A phenylalanine on a β-strand sits amid this binding site, with valines to one side and aspartates in nearby loops. The target is a putative zinc finger/thioredoxin domain-containing protein from Bradyrhizobium, possibly just one domain of it. Every structure and binding effect here is computed, not measured.

Target sequence: MSFVQIQCTRCKTMFRDRAGRLQDGYSRQCPCCEVVLFFADDAQHPFIKRAMQSARQARREQREAEAIRIAAPAEPRVAPRSRSSSTGRSRVLGRSE

Starting minibinder, 94 residues: SRKKRLKKFKRLIKKLIKKKFSKKELKKMSKKNRRRVRKLKRMFFNLMKDHPKLSVEKVAKSFIKIMAYIVSGKMKGFNIIIDKDGNLIHAGLN

A model of the two together, with the target as the first chain:
């Protein structure tokens, strides 16, 4: 579970929220001054842009880490003979991606 | 209750839109600004669902103020702040 830093555009306090929640159309109440901040991909305020960028990066890193874990062989008892694959030639029959 | 709050909000903004804007004004909106109004609706529906302590009436009035900026072509982005009661503090670029 990843968190990102948010700076309130009203009172400037720093707080954190989950990267997974902080997507286009999200709103969050500031824990200090209690205003409700809105987050959007086309936001112009630099504090909102920074938070959105950080959240996208954190989500990307989480996806990449998960993809590596899933792709890792669980039990390498048999080493399949992989061949070239996939690059520009070949026919690829009976091959999965 | 969340469903009830959202239904009340939807009914209220429909009434306020009809009162505030003519059909002619709404037809004149650019495609970009129509998308912004749709996005604003989606954001405020989520706001009603996720923030139960906000006043439905005050949030509806704040929605109409922001929509008026969009309809008049004056809103250049989505930087919106409302207070803990639902009143509009800021809408626009900065």
């Amino acid at each position: 579970m990843s968190f990102v830093q948010i700076q309130c555009t009203r009172c400037k306090t720093m707080f954190r929220d989950r990267a997974g929640r902080l997507q286009d159309g999200y709103s969050r109440q500031c824990p200090c001054c209690e205003v409700v901040l809105f987050f959007a991909d086309d936001a112009q305020h630099p504090f909102i842009k920074r938070a959105m960028q950080s959240a996208r990066q954190a989500r990307r890193e989480q996806r990449e880490a998960e993809a590596i874990r899933i792709a890792a062989p669980a039990e390498p008892r048999v080493a399949p003979r992989s061949r070239s694959s996939s690059t520009g030639r070949s026919r690829v029959l009976g091959r999965s991606e | 209750s969340r469903k009830k709050r959202l239904k009340k909000f939807k009914r209220l903004i429909k009434k306020l839109i009809k009162k505030k804007f003519s059909k002619k004004e709404l037809k004149k909106m650019s495609k970009k600004n129509r998308r912004r109004v749709r996005k604003l609706k989606r954001m405020f529906f989520n706001l009603m669902k996720d923030h139960p302590k906000l006043s439905v009436e005050k949030v509806a009035k704040s929605f109409i103020k922001i929509m008026a900026y969009i309809v008049s072509g004056k809103m250049k982005g989505f930087n919106i702040i409302i207070d803990k009661d639902g009143n509009l503090i800021h809408a626009g670029l900065n």

That phenylalanine is the target's Phe38. The binder's third helix rests against it, while the binder's first strand pairs with the target's backbone at Val36 and Phe38. Each step edits the binder and is compared with the baseline, the best design so far.

## Step 1: F44I

Q: The binder's Phe44, in the third helix, packs against the target's Phe38. Is F44I predicted to be the better binder?

A: No, it is predicted to be far worse. Isoleucine still reaches Phe38, and the binder's Leu47 picks up the target's Val36. A branched side chain probably substitutes poorly for a flat aromatic ring here.

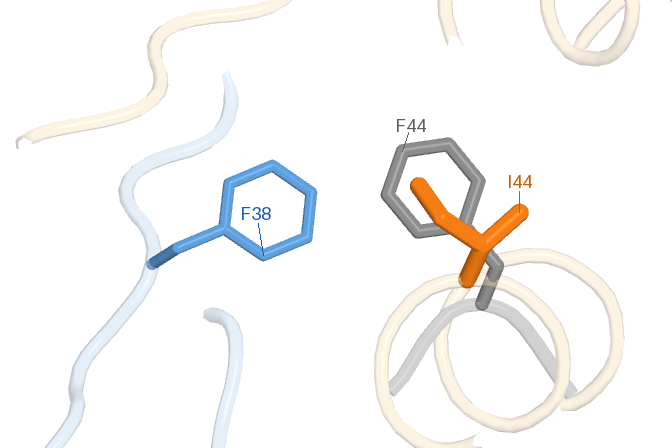
F44I beside the target's Phe38, with the old side chain gray, the new one orange and target residues blue. In every panel, a dashed line is a polar contact in that particular model; the text follows the consensus of the predictions, so the two can differ.

## Step 2: K39S

Q: In the same helix, Lys39 forms salt bridges with the target's Asp24 and Asp42. Does K39S retain less affinity than the baseline?

A: Yes, the prediction is that it retains less. Serine makes no lasting target contact, although the binder's Arg36 now pairs with Asp42. The lost bridges may contribute, but need not be the whole explanation.

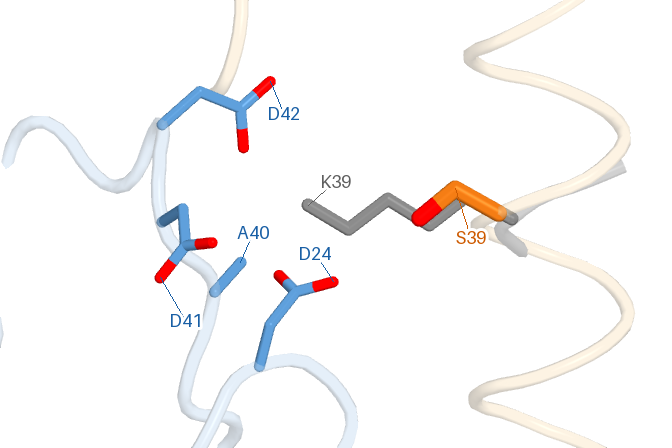
K39S with the target's Asp24 and Asp42.

## Step 3: K39I

Q: What would you expect if K39I put a hydrophobic residue in place of that bridging lysine?

A: Expect weaker binding, likely. Isoleucine finds no steady partner on the target. It offers the aspartates nothing, and its β-branched shape may also be awkward in this helix.

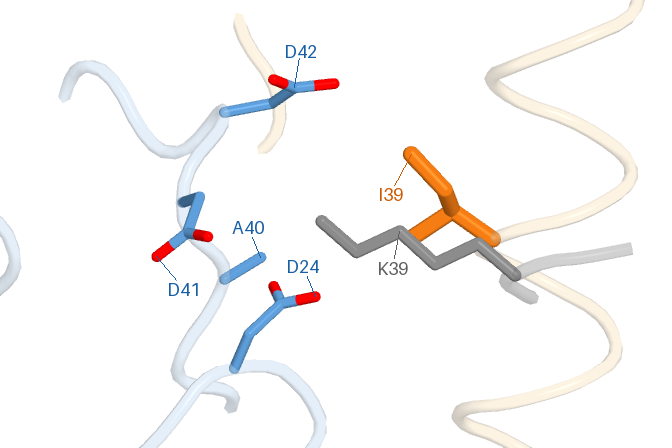
K39I with the target's Asp24 and Asp42.

## Step 4: L47A

Q: Leu47, further along the binder's helix, leans on the target's Phe38. Is L47A harmful or helpful?

A: Helpful, by prediction, and it joins the baseline. Alanine's lone methyl group still touches Phe38. Space is plausibly tight here, so a smaller side chain lets the helix settle more comfortably.

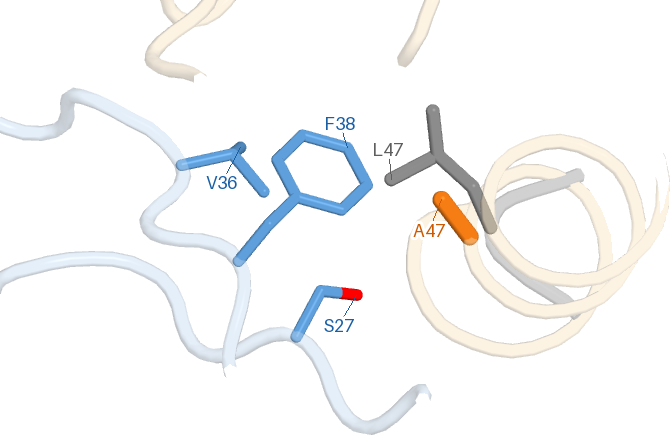
L47A with the target's Ser27, Val36 and Phe38.

## Step 5: G77S

Q: The binder's Gly77, in a loop, only grazes the target's Gln44. Is G77S predicted to bind better?

A: No, it is predicted to be comparable, so glycine stays. Serine packs against Gln44, while the binder's Leu93 lets go of it. The binder's Arg36 and Phe78 gain contacts with the target's Asp42 and Ala40, respectively, to no evident benefit.

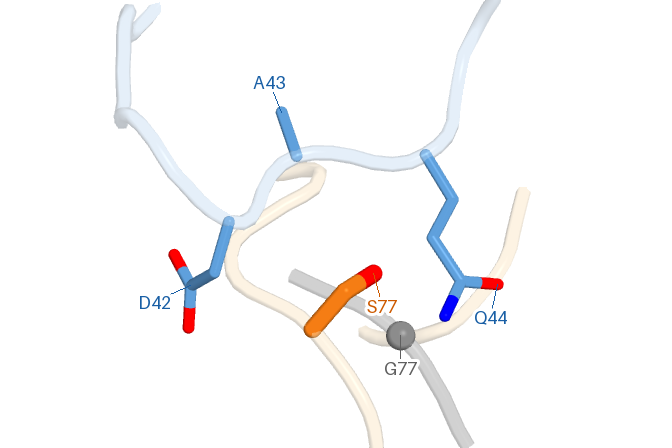
G77S with the target's Asp42, Ala43 and Gln44.

## Step 6: I82L

Q: Ile82, on the binder's strand, shares a backbone hydrogen bond with the target's Val36 and packs against Val36 and Phe38. Does I82L retain less affinity?

A: No, computed affinity is about the same, and isoleucine stays. Leucine drops the Val36 packing but keeps the hydrogen bond and the Phe38 contact. A similar hydrophobic side chain seems sufficient.

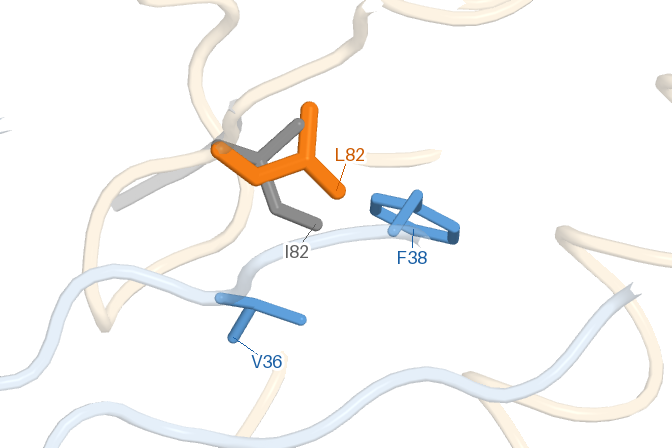
I82L with the target's Val36 and Phe38.

## Step 7: K39H

Q: What would you expect from K39H, at the lysine that bridges the target's Asp24 and Asp42?

A: Expect roughly unchanged binding, so lysine stays. Histidine hydrogen-bonds to Asp24 and packs against it, and the binder's Asn46 bonds to the backbone of the target's Gly25. These polar contacts may stand in for the salt bridges.

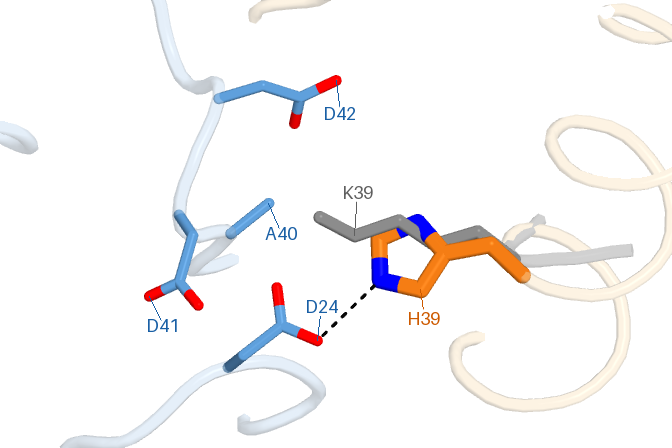
K39H with the target's Asp24 and Asp42.

## Step 8: A47V

Q: The binder's Ala47 touches the target's Phe38. Is A47V harmful or helpful?

A: Harmful, according to the prediction. Valine keeps that contact, but the binder's His51 shifts its packing from the target's Ser27 to Val36. With alanine outperforming both leucine and valine, crowding is a likely reason.

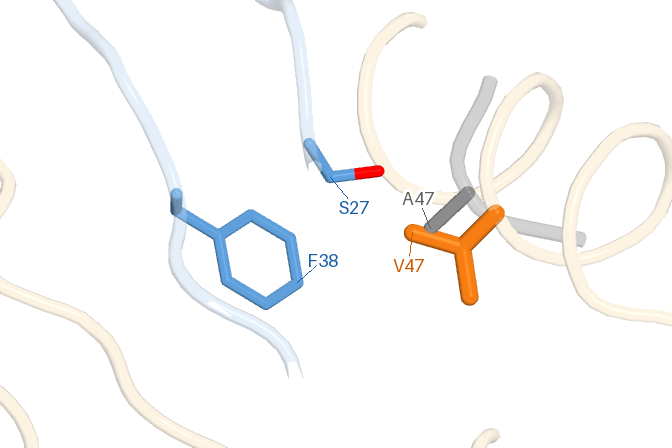
A47V with the target's Ser27 and Phe38.

## Step 9: L93P

Q: Leu93, near the binder's C-terminus, rests on the target's Gln44. Is L93P predicted to be an improvement?

A: No, the two are predicted to be comparable, and leucine remains. Proline hardly reaches Gln44, which suggests that this peripheral contact contributes little.

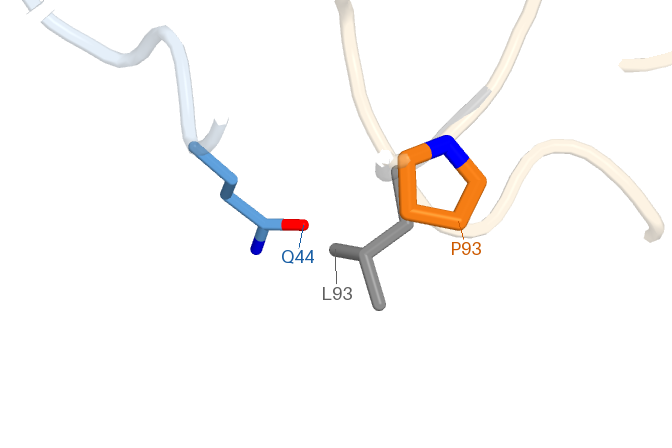
L93P with the target's Gln44.

## Step 10: L54K

Q: Leu54, in a binder loop, just brushes the target's Val36. Does L54K retain less affinity?

A: Yes, it is predicted to retain less. Lysine gains a hydrogen bond to the target's Gln29, while the binder's His51 trades packing on the target's Ser27 for Val36. The new bond may not repay the cost of putting a charge near a hydrophobic patch.

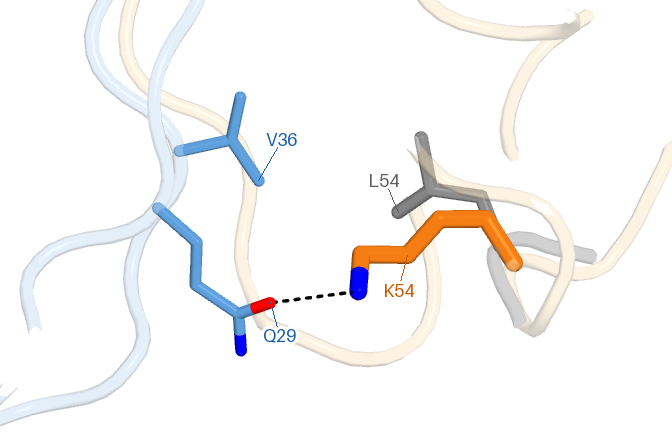
L54K with the target's Gln29 and Val36.

## Step 11: N79D

Q: Asn79, just before the binder's strand, packs against the target's His45. What would you expect from N79D?

A: Expect stronger binding, probably, and the edit joins L47A in the baseline. Aspartate packs along the target's Ala43, Gln44 and His45, and hydrogen-bonds to the backbone of the last two. A carboxylate is a good acceptor for backbone NH groups, so it likely anchors this loop.

Elsewhere, the binder's Arg36 pairs with the target's Asp42 and its His51 reaches the target's Val36, while its Leu93 leaves Gln44.

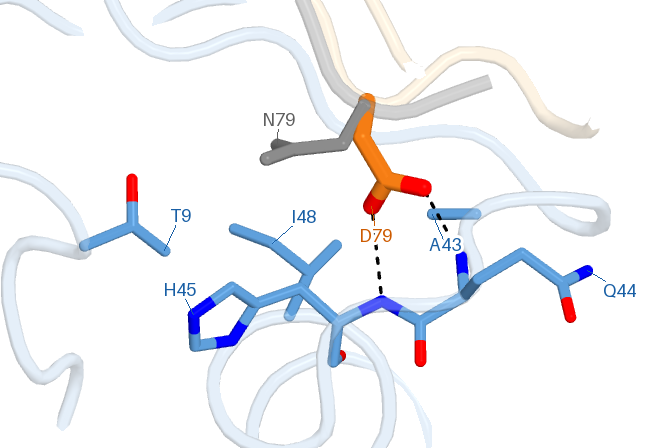
N79D with the target's Ala43, Gln44 and His45.

## Step 12: L54Y

Q: The binder's Leu54 makes only glancing contact with the target's Val36. Is L54Y harmful or helpful?

A: Very harmful, the prediction says. Tyrosine packs against Val36, but the binder's Ile82 loses its own packing there, and its His51 loses a hydrogen bond to the backbone of the target's Ser27. The bulky ring seems to displace its neighbours.

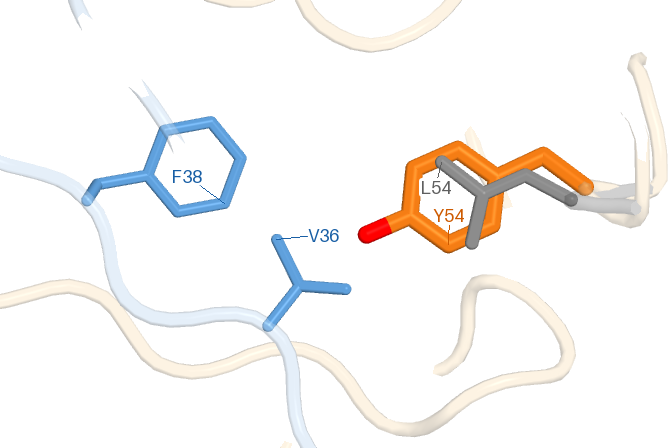
L54Y with the target's Val36 and Phe38.

## Step 13: K39A

Q: Lys39 still bridges the target's Asp24 and Asp42. Is K39A predicted to be the better binder?

A: No, it is predicted to be comparable, and lysine stays. Alanine has no steady target contact, but the binder's Arg42 and Asn46 bond to the backbone of the target's Asp24 and Gly25, and its Phe78 meets the target's Ala40.

The bridges therefore look dispensable here. Alanine suits helices better than serine or isoleucine does, but the baseline has also changed since those steps, so the cause is uncertain.

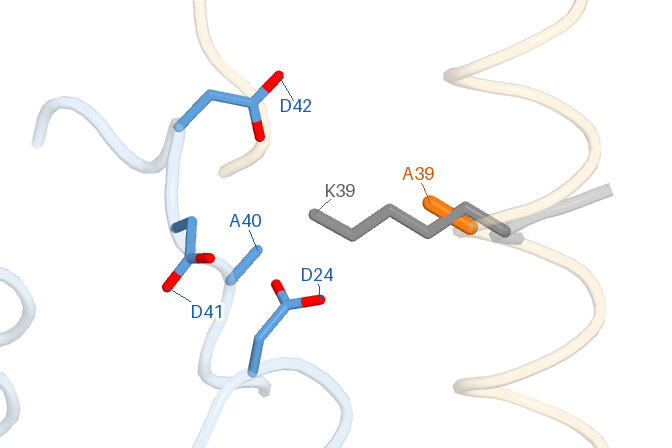
K39A with the target's Asp24 and Asp42.

## Step 14: I82Q

Q: The binder's Ile82 lies against the target's Val36 and Phe38, with a backbone bond to Val36. Does I82Q retain less affinity?

A: Yes, its computed affinity is lower. Glutamine keeps the backbone bond and Phe38 contact but loses the Val36 packing. The binder's His51 loses Val36 too, along with its bond to the backbone of the target's Ser27, though the binder's Phe78 gains contacts. Leucine gave up the same packing harmlessly, so polarity is the likelier problem.

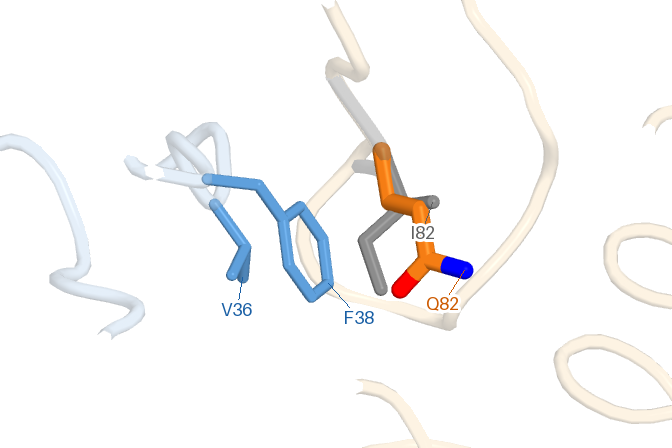
I82Q with the target's Val36 and Phe38.

## Step 15: F44W

Q: What would you expect if F44W enlarged the binder's ring that packs against the target's Phe38?

A: Expect roughly unchanged binding, so phenylalanine stays. Tryptophan makes the same contact. Set beside the isoleucine result, this suggests that the position needs an aromatic face but has some freedom in size.

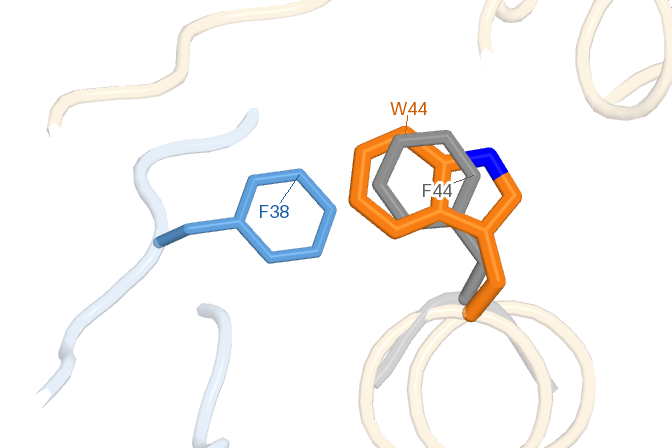
F44W with the target's Phe38.

## Step 16: K39R

Q: Is K39R harmful or helpful, given the lysine's salt bridges to the target's Asp24 and Asp42?

A: Neither, by prediction, and lysine remains. Arginine forms both bridges, so it seems simply to do the same job. The binder's Lys76 gains the target's Gln44, while its Phe78 leaves Asp42.

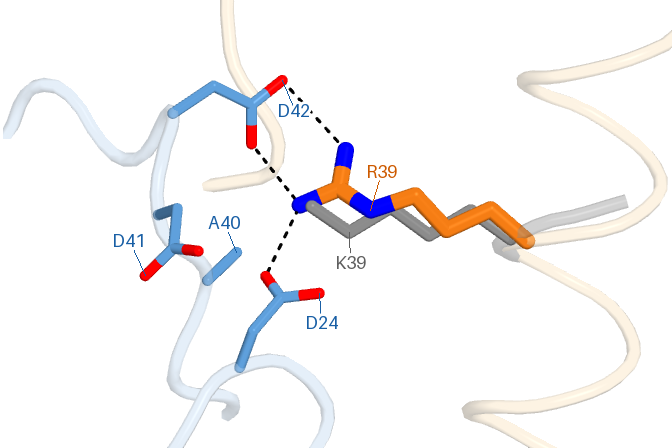
K39R with the target's Asp24 and Asp42.

## Step 17: F78L

Q: Phe78, in a binder loop, packs against the target's Asp42. Is F78L predicted to bind better?

A: No, it is predicted to be comparable, and phenylalanine stays. Leucine keeps the contact, so the ring appears unnecessary here.

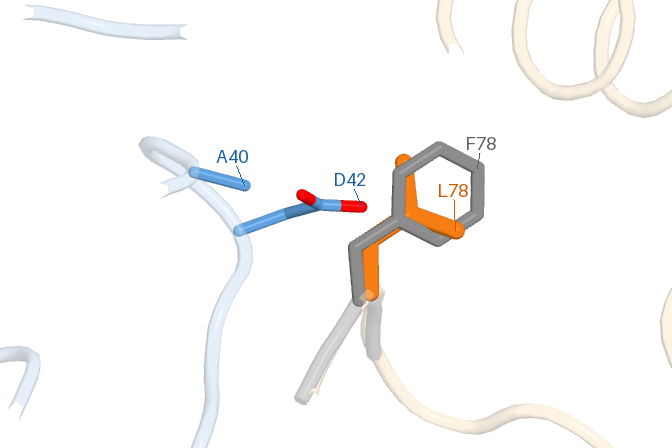
F78L with the target's Ala40 and Asp42.

## What this target wants

The best design is L47A/N79D, predicted to bind far better than the start, with a confidently modelled interface.

Final sequence: SRKKRLKKFKRLIKKLIKKKFSKKELKKMSKKNRRRVRKLKRMFFNAMKDHPKLSVEKVAKSFIKIMAYIVSGKMKGFDIIIDKDGNLIHAGLN

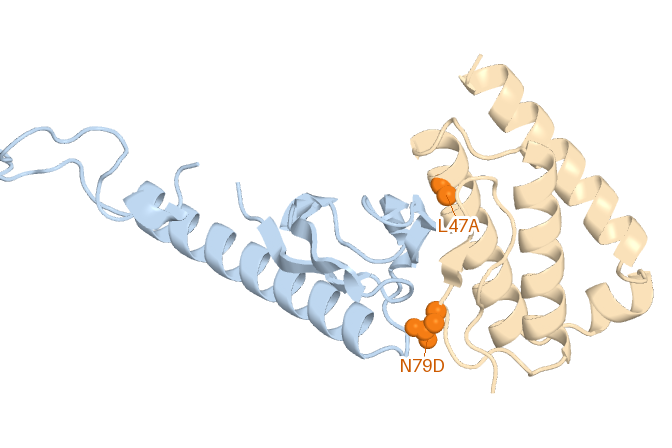
The final complex, with the target pale blue, the binder pale orange and the changed side chains as orange spheres.

The predictions favor a close hydrophobic fit around the target's Phe38 and Val36. On the binder, that means an aromatic ring at 44, a small alanine at 47, and isoleucine or leucine at 82. Untested binder residues complete the fit: Met43 and Ile80 meet Phe38, Ile81 covers the target's Val35 and Leu37, and His51 bonds to the target's Ser27.

Beside the paired strands, the predictions favor aspartate at binder position 79, bonding to the backbone of the target's Gln44 and His45. Binder position 39 can bridge the target's aspartates with lysine or arginine, though histidine and alanine do about as well. Positions 77, 78 and 93 tolerate the swaps tried.

They argue against isoleucine at 44, extra bulk at 47, glutamine at 82, and serine or isoleucine at 39. They also disfavor lysine and especially tyrosine at 54, where a new contact comes at the expense of existing ones.